Mutations in a minibinder designed against a halobacterial integrase

The target is a site-specific integrase from Halobacteria, possibly a single domain of it, with the sequence: MSLEPIDAESALELYLADKENELSEASLKGHKYRLGHFVRWCDEQEIENLNTLTGRQLHRYRLWRREDGDLNKVSEKTQMDTLRVFIRWLESIDGVEQDLSQKVLSPSITPDETSET

The starting design has the sequence: SLEEFEAFMALFLEALNGEGDPAAFRAVLSEAEKFLGISKDELEAEGISEDDYDEFKIDYEYFVEKYQ

Predicted structure:
Amino acid sequence: MSLEPIDAESALELYLADKENELSEASLKGHKYRLGHFVRWCDEQEIENLNTLTGRQLHRYRLWRREDGDLNKVSEKTQMDTLRVFIRWLESIDGVEQDLSQKVLSPSITPDETSET
Amino acid sequence: SLEEFEAFMALFLEALNGEGDPAAFRAVLSEAEKFLGISKDELEAEGISEDDYDEFKIDYEYFVEKYQ
Repeated sequence: MSLEPIDAESALELYLADKENELSEASLKGHKYRLGHFVRWCDEQEIENLNTLTGRQLHRYRLWRREDGDLNKVSEKTQMDTLRVFIRWLESIDGVEQDLSQKVLSPSITPDETSET
Repeated sequence: SLEEFEAFMALFLEALNGEGDPAAFRAVLSEAEKFLGISKDELEAEGISEDDYDEFKIDYEYFVEKYQ
């Protein structure tokens, strides 16, 4: 099965159109905001075709986004969780390799270590 | 303060993902209102990043929508 070429901006436009009937207005607004940062990063990295996207690049995005926005862990988790949903959707339209979404990692919002006994 | 904001964001996220009774929802929403209307200068003075505040505002809007 071959992948279908697509750029980040076009992918986001299609994603939002596809989710319009599944997500509330507030959710769509949130997804657009969060994924807009990923589109901007792709442009800065000169990633023109998402077919070549790798887990290593997604890890670099996570680190870059944290520094770029001075994000706390809650914001980072939310944005990476949203990105994972977007990447999984890209798998469904053959825009990226299968199972790439499993490589999108989020930080844990963990309580104090006292809970580990 | 920055510490209060960060602690509240974690609590807010838990409330958004969990089941709660209406009284708990109202309490969380009321507490969130303390952070509304913060200016850019106030964010800087408190040490709160603009991007973190954007996430709070998005979550607040979603929370209001879900509660109603």

Nothing here has been measured; every structure and every effect on binding is a computed prediction.

The first variant gives the binder leucine in place of Ile58 and glutamate in place of Tyr62. In a word, predicted binding is better. Both positions lie on the binder's fourth helix. Like isoleucine, leucine rests against the target's Gly30 and Tyr33, but it also reaches Lys29. Where tyrosine leans on the target's Ala26, glutamate hydrogen bonds to the neighbouring Ser27. Either the broader nonpolar contact or the new polar one could account for the gain, and both mutations are carried forward.

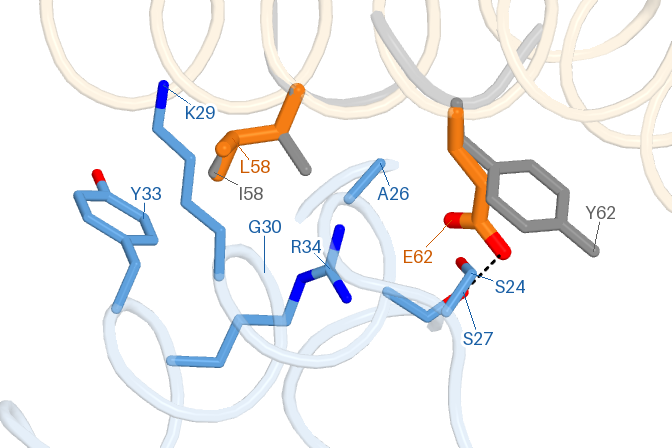
Leucine in place of Ile58 and glutamate in place of Tyr62 near the target's Ala26, Ser27, Lys29, Gly30 and Tyr33, with old side chains gray, new ones orange and target residues blue. Here and below, any dashes link polar atoms that lie close in one sampled model; only those that persist from model to model count as bonds in the text.

With glutamine in place of the binder's Asp52, the modelled complex seems far more loosely bound. This aspartate, also on the fourth helix, sits against the target's Leu71 and Asn72 and hydrogen bonds to Ser75 and to Asn72, including its backbone. The variant cannot be placed reliably on the target, but an extra methylene plausibly disturbs such close geometry. Asp52 stays.

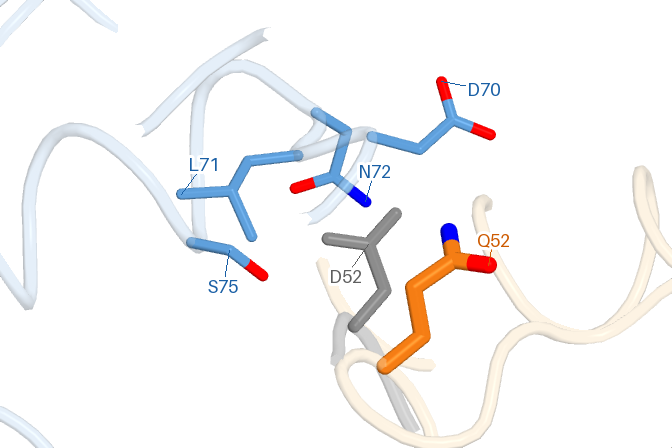
Glutamine in place of Asp52, with the target's Asp70, Leu71, Asn72 and Ser75.

Glutamate in place of the binder's Asp59 seems to hurt predicted binding. On the fourth helix, aspartate forms a salt bridge with the target's Arg34, whereas glutamate hydrogen bonds to Thr78. Elsewhere, binder Glu55 gains contact with that threonine, and binder Asp54 loses its hydrogen bond to the target's Tyr33. A longer charged side chain may suit this spot poorly, and the mutation is dropped.

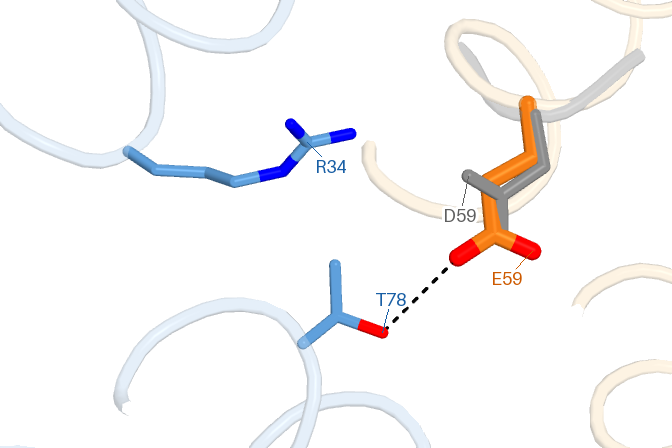
Glutamate in place of Asp59, with the target's Arg34 and Thr78.

For arginine in place of the binder's Ser49, the prediction is, in short, far worse. From its loop, serine lies against the target's Asp70 and hydrogen bonds to the backbone of Gly69 and Asp70. No dependable arrangement emerges with arginine, which probably cannot copy the close approach of a small hydroxyl to the main chain. Serine is retained.

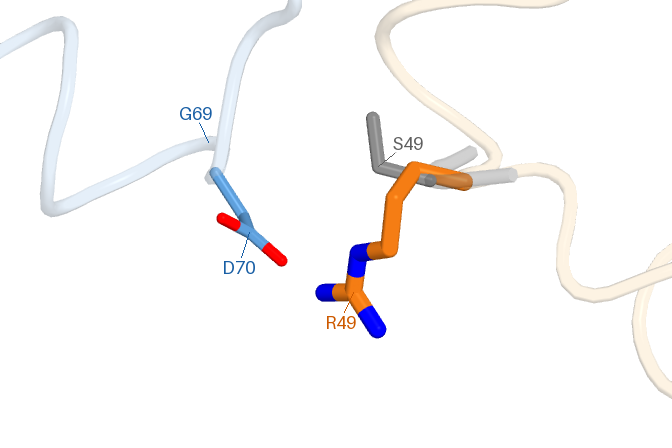
Arginine in place of Ser49, with the target's Gly69 and Asp70.

With tyrosine in place of Leu13 and proline in place of Glu62 in the binder, the computed complex seems much more weakly held. On the first helix, leucine touches the target's Val74; tyrosine keeps that contact, reaches Ile109 and hydrogen bonds to Lys77. Proline trades the bond to the target's Ser27 for contact with Ala26, and binder Glu65 loses its hydrogen bonds to the target's Ser24 and the Ala26 backbone. Lacking an amide hydrogen, proline may distort the fourth helix, although the effects of the two mutations cannot be separated. Neither is kept.

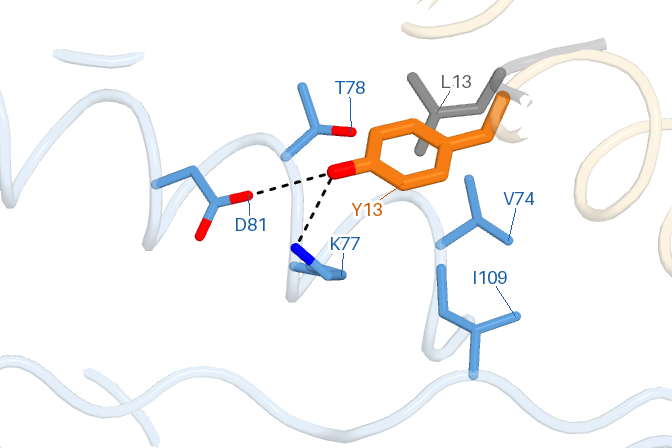
Tyrosine in place of Leu13, with the target's Val74, Lys77 and Ile109.

Serine in place of the binder's Asp52, together with arginine in place of its Glu65, seems to hurt predicted binding severely. The original carboxylates hold opposite ends of the fourth helix, one at the target's Asn72 and Ser75, the other at its Ser24 and Ala26. The variant has no trustworthy placement. Serine may be too short for its partners, and arginine replaces a hydrogen bond acceptor with a donor, so either could be responsible. Both are discarded.

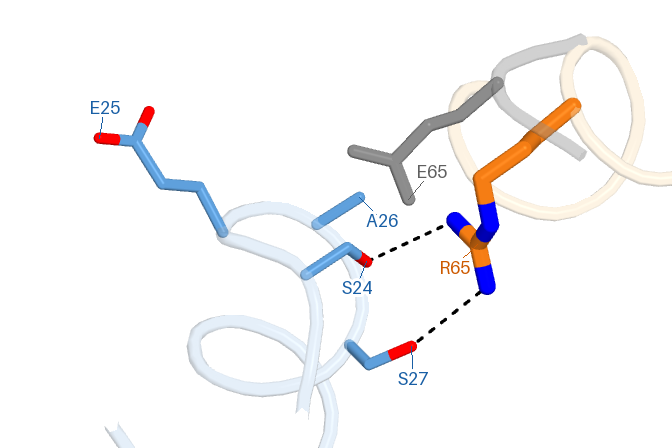
Arginine in place of Glu65, with the target's Ser24, Glu25, Ala26 and Ser27.

Summed up in a word, the prediction for aspartate in place of the binder's Glu55 with glutamine in place of its Asp59 is worse. From the fourth helix, Glu55 forms a salt bridge with the target's Arg34, touches Ser75 and hydrogen bonds to Gln79. Aspartate keeps the salt bridge and meets the target's Tyr33, but no longer reaches Ser75 or Gln79. Glutamine exchanges its position's salt bridge for a hydrogen bond to the target's Thr78, and binder Asp54 again loses its bond to Tyr33. Shorter reach at position 55 is one possible cause, though it is not tested alone. The pair is rejected.

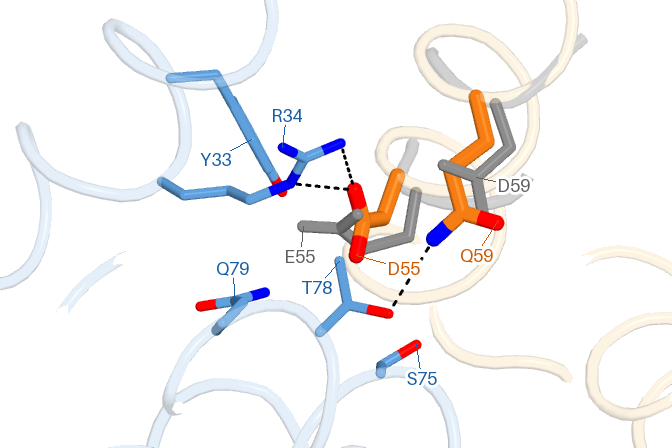
Aspartate in place of Glu55 and glutamine in place of Asp59, with the target's Tyr33, Arg34, Ser75, Thr78 and Gln79.

With serine in place of the binder's Asp51, the complex is predicted to be far more loosely bound. Early in the fourth helix, the aspartate pairs with the target's Arg65 and rests on Gly69 and Leu71, despite the like charge of the target's Asp68 nearby. The variant's position on the target is uncertain, which suggests that the salt bridge is worth more than any relief from repulsion. Asp51 remains.

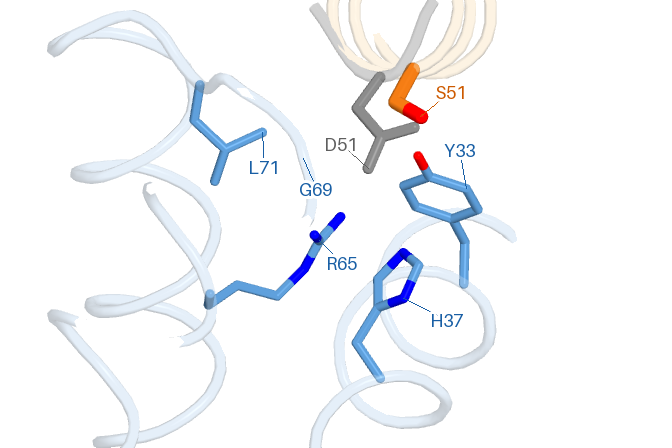
Serine in place of Asp51, overlaid on the earlier design's pose, with the target's Arg65, Gly69 and Leu71.

Phenylalanine in place of the binder's Leu13, combined with isoleucine in place of its Asp51, seems to harm modelled binding greatly. One mutation enlarges the side chain facing the target's Val74, and the other removes the charge facing Arg65. No reliable complex is obtained. The outcome resembles that of serine at position 51, but phenylalanine may contribute, and neither mutation is adopted.

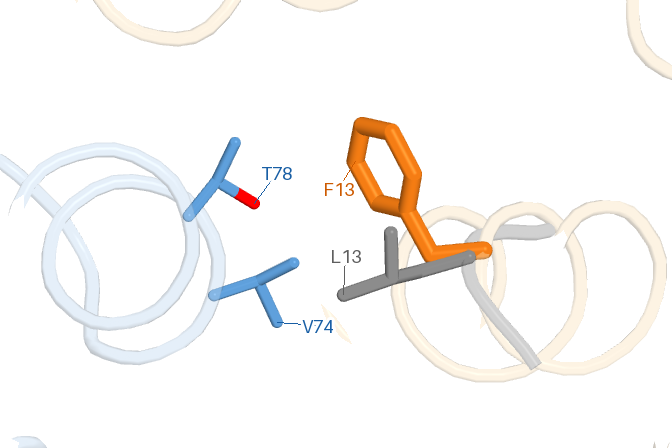
Phenylalanine in place of Leu13, overlaid on the earlier design's pose, with the target's Val74 and Thr78.

The one-word prediction for leucine in place of the binder's Asp59 is better. The salt bridge disappears, and leucine only grazes the target's Arg34, Val74 and Thr78. Binder Leu13 gains contact with the target's Lys77, and binder Glu55 with Thr78, while hydrogen bonds are lost between binder Asp52 and the target's Asn72 side chain and between binder Asp54 and the target's Tyr33. Since Glu55 already pairs with Arg34, a second carboxylate may not repay the cost of shedding its water, a cost that leucine avoids. This variant becomes the best design so far.

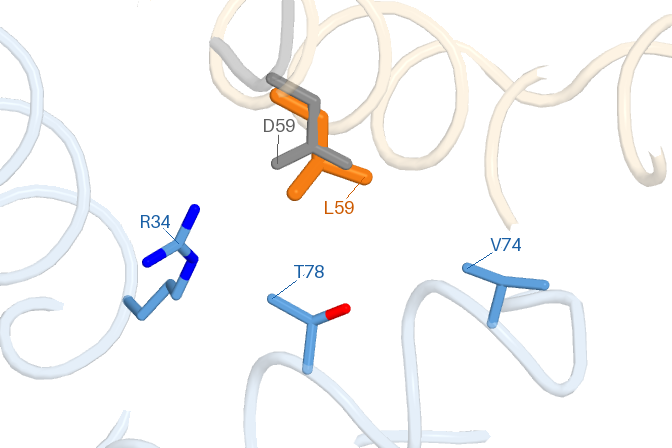
Leucine in place of Asp59, with the target's Arg34, Val74 and Thr78.

With tryptophan in place of the binder's new Leu59, the modelled complex seems far less tightly bound. The indole lies more fully against the target's Val74 and Thr78, and binder Asp52 regains its bond to the target's Asn72, but binder Leu13 parts from the target's Lys77. The bulky ring may keep the first helix from settling, although these contacts hardly explain so large a loss. Leucine stays.

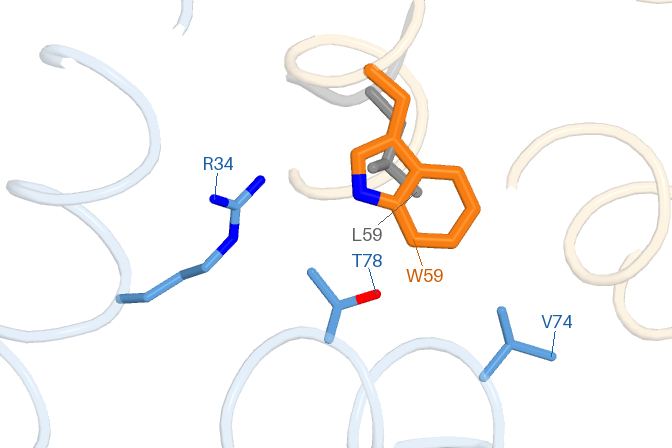
Tryptophan in place of Leu59, with the target's Arg34, Val74 and Thr78.

Aspartate in place of the binder's Asn17 seems to be very damaging to predicted binding. This asparagine on the first helix has no lasting contact with the target, yet the variant cannot be positioned with confidence. The contacts offer no explanation, and the mutation is set aside.

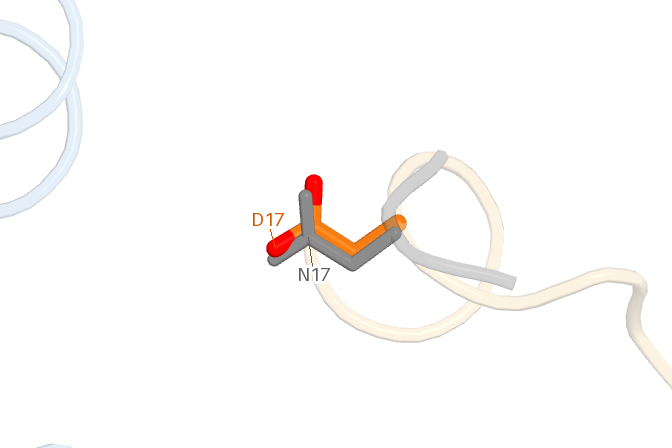
Aspartate in place of Asn17, overlaid on the earlier design's pose, with no target residue close enough to draw.

In a word, the predicted effect of asparagine in place of the binder's Asp52 is neutral. The similarly sized amide keeps the contacts with the target's Leu71 and Asn72 and the hydrogen bonds to Ser75 and the Asn72 backbone, adding a bond to the Asp70 backbone. Binder Asp54 recovers its bond to the target's Tyr33, while binder Ser49 no longer lies snugly against Asp70. Shape and hydrogen bonding thus appear to matter more here than charge. With no clear gain, aspartate is kept.

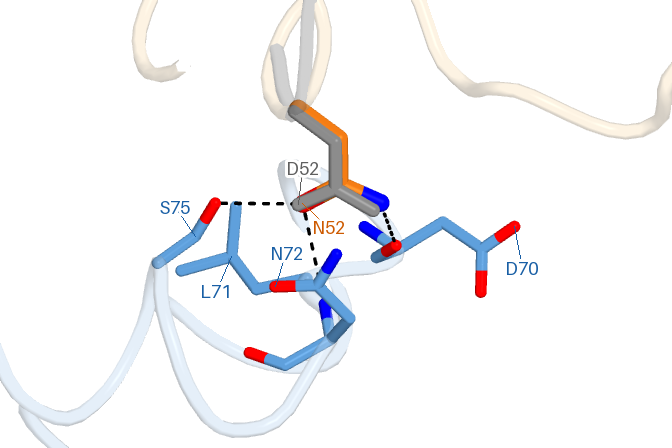
Asparagine in place of Asp52, with the target's Asp70, Leu71, Asn72 and Ser75.

With tyrosine in place of the binder's Phe5, the computed complex seems more loosely bound. Phenylalanine, on the first helix, just brushes the target's Asn72. Tyrosine makes no persistent contact, although binder Glu6 gains a hydrogen bond to the backbone of the target's Lys73. The added hydroxyl may shift how this helix sits, but the cause is unclear. Phe5 is retained.

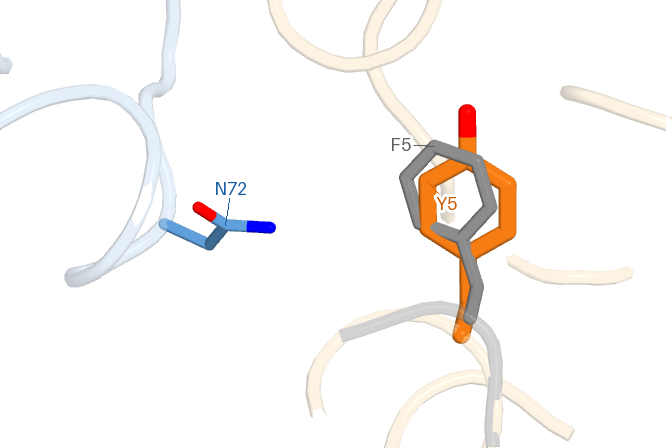
Tyrosine in place of Phe5, with the target's Asn72.

Proline in place of the binder's Asp51 seems to weaken predicted binding sharply. It cannot form the salt bridge to the target's Arg65, and the variant finds no convincing placement. Proline also constrains the backbone, but the missing carboxylate, common to the serine and isoleucine variants too, is the simpler inference. The best design so far is unchanged.

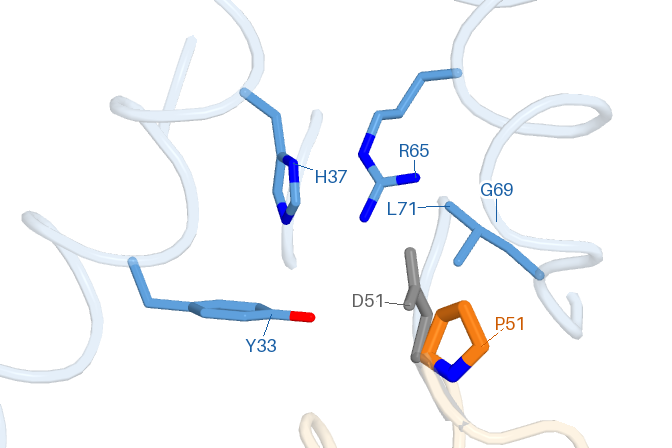
Proline in place of Asp51, overlaid on the earlier design's pose, with the target's Arg65, Gly69 and Leu71.

Glutamine in place of the binder's Asp52, now alongside Leu59, is in a word predicted to be worse. This time the contacts can be read. Glutamine still lies against the target's Leu71 and Asn72, but it hydrogen bonds to the Asp70 backbone instead of Ser75 and the Asn72 backbone. Because asparagine preserves those bonds with the same amide group, excess length is the likely fault. Aspartate again stays.

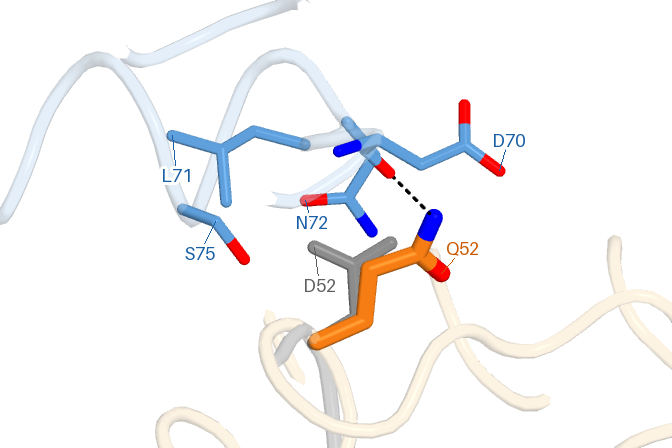
Glutamine in place of Asp52, beside the target's Asp70, Leu71, Asn72 and Ser75.

With alanine in place of the binder's Glu62, the complex is expected to be much more loosely bound. A methyl group cannot hydrogen bond to the target's Ser27, and no reliable arrangement is found. The starting tyrosine also lacks that bond but rests on the target's Ala26, so alanine may simply offer too little of either interaction. Glutamate is kept.

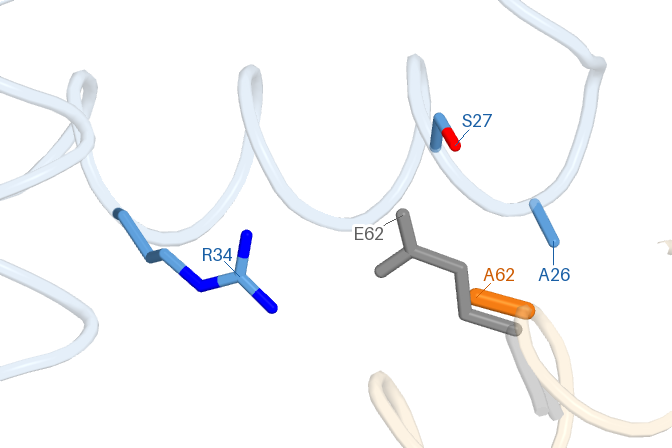
Alanine in place of Glu62, overlaid on the earlier design's pose, with the target's Ala26, Ser27 and Arg34.

Glycine in place of the binder's Ser1 seems to help predicted binding. Neither residue, in the loop at the amino terminus, stays in touch with the target, so the contacts leave the gain unexplained. The mutation joins the best design so far.

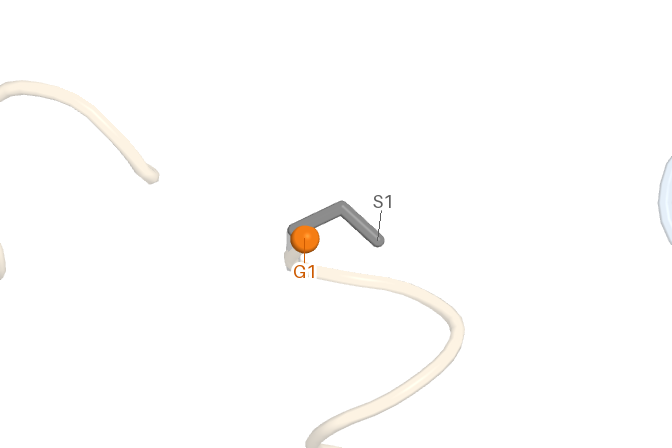
Glycine in place of Ser1, with no target residue close enough to draw.

Put in one word, the prediction for lysine in place of the binder's Glu3 is neutral. Neither side chain engages the target consistently from this site on the first helix, which may be why reversing the charge changes little. The mutation is not carried forward.

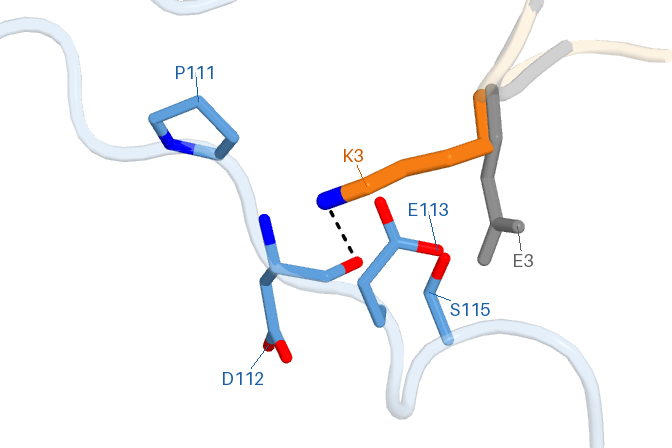
Lysine in place of Glu3, with the target's Pro111, Asp112, Glu113 and Ser115.

The best design overall carries Gly1, Leu58, Leu59 and Glu62, has a confidently modelled interface and is predicted to bind far better than the start. Its sequence is: GLEEFEAFMALFLEALNGEGDPAAFRAVLSEAEKFLGISKDELEAEGISEDDYDEFKLLYEEFVEKYQ

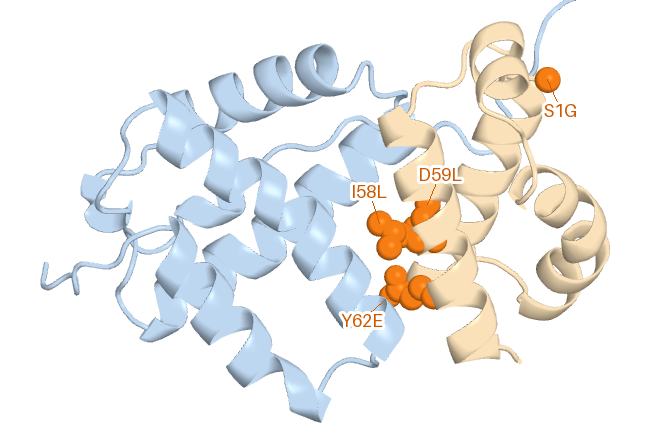
The whole final complex, with the target pale blue, the binder pale orange and the side chains that differ from the start as orange spheres.

Against this target, the predictions favor a largely acidic fourth helix on the binder, preceded by a small hydroxyl at position 49 for the backbone of the target's Gly69 and Asp70. They favor aspartate at 51 for the target's Arg65, a short aspartate or asparagine at 52 for its Asn72 and Ser75, and glutamate at 62 for its Ser27. Glutamate at 55 for the target's Arg34 and Gln79, leucine at 58 against its Lys29, Gly30 and Tyr33, and glutamate at 65 for its Ser24 and Ala26 also appear suitable, though each is varied only alongside another mutation. Binder Asp54 and Glu61, never varied, meet the target's Tyr33 and Lys29 respectively, while Glu6, Met9 and Leu13 of the first helix cover the target's Asn72, Val74 and Lys77.

At binder position 59 the predictions prefer a medium-sized nonpolar side chain to a carboxylate or a large ring, and for reasons the contacts do not reveal they prefer glycine at 1 and asparagine at 17. They disfavor removing the charge at 51, lengthening the side chain at 52, placing arginine at 49, trimming 62 to alanine and adding a hydroxyl to Phe5.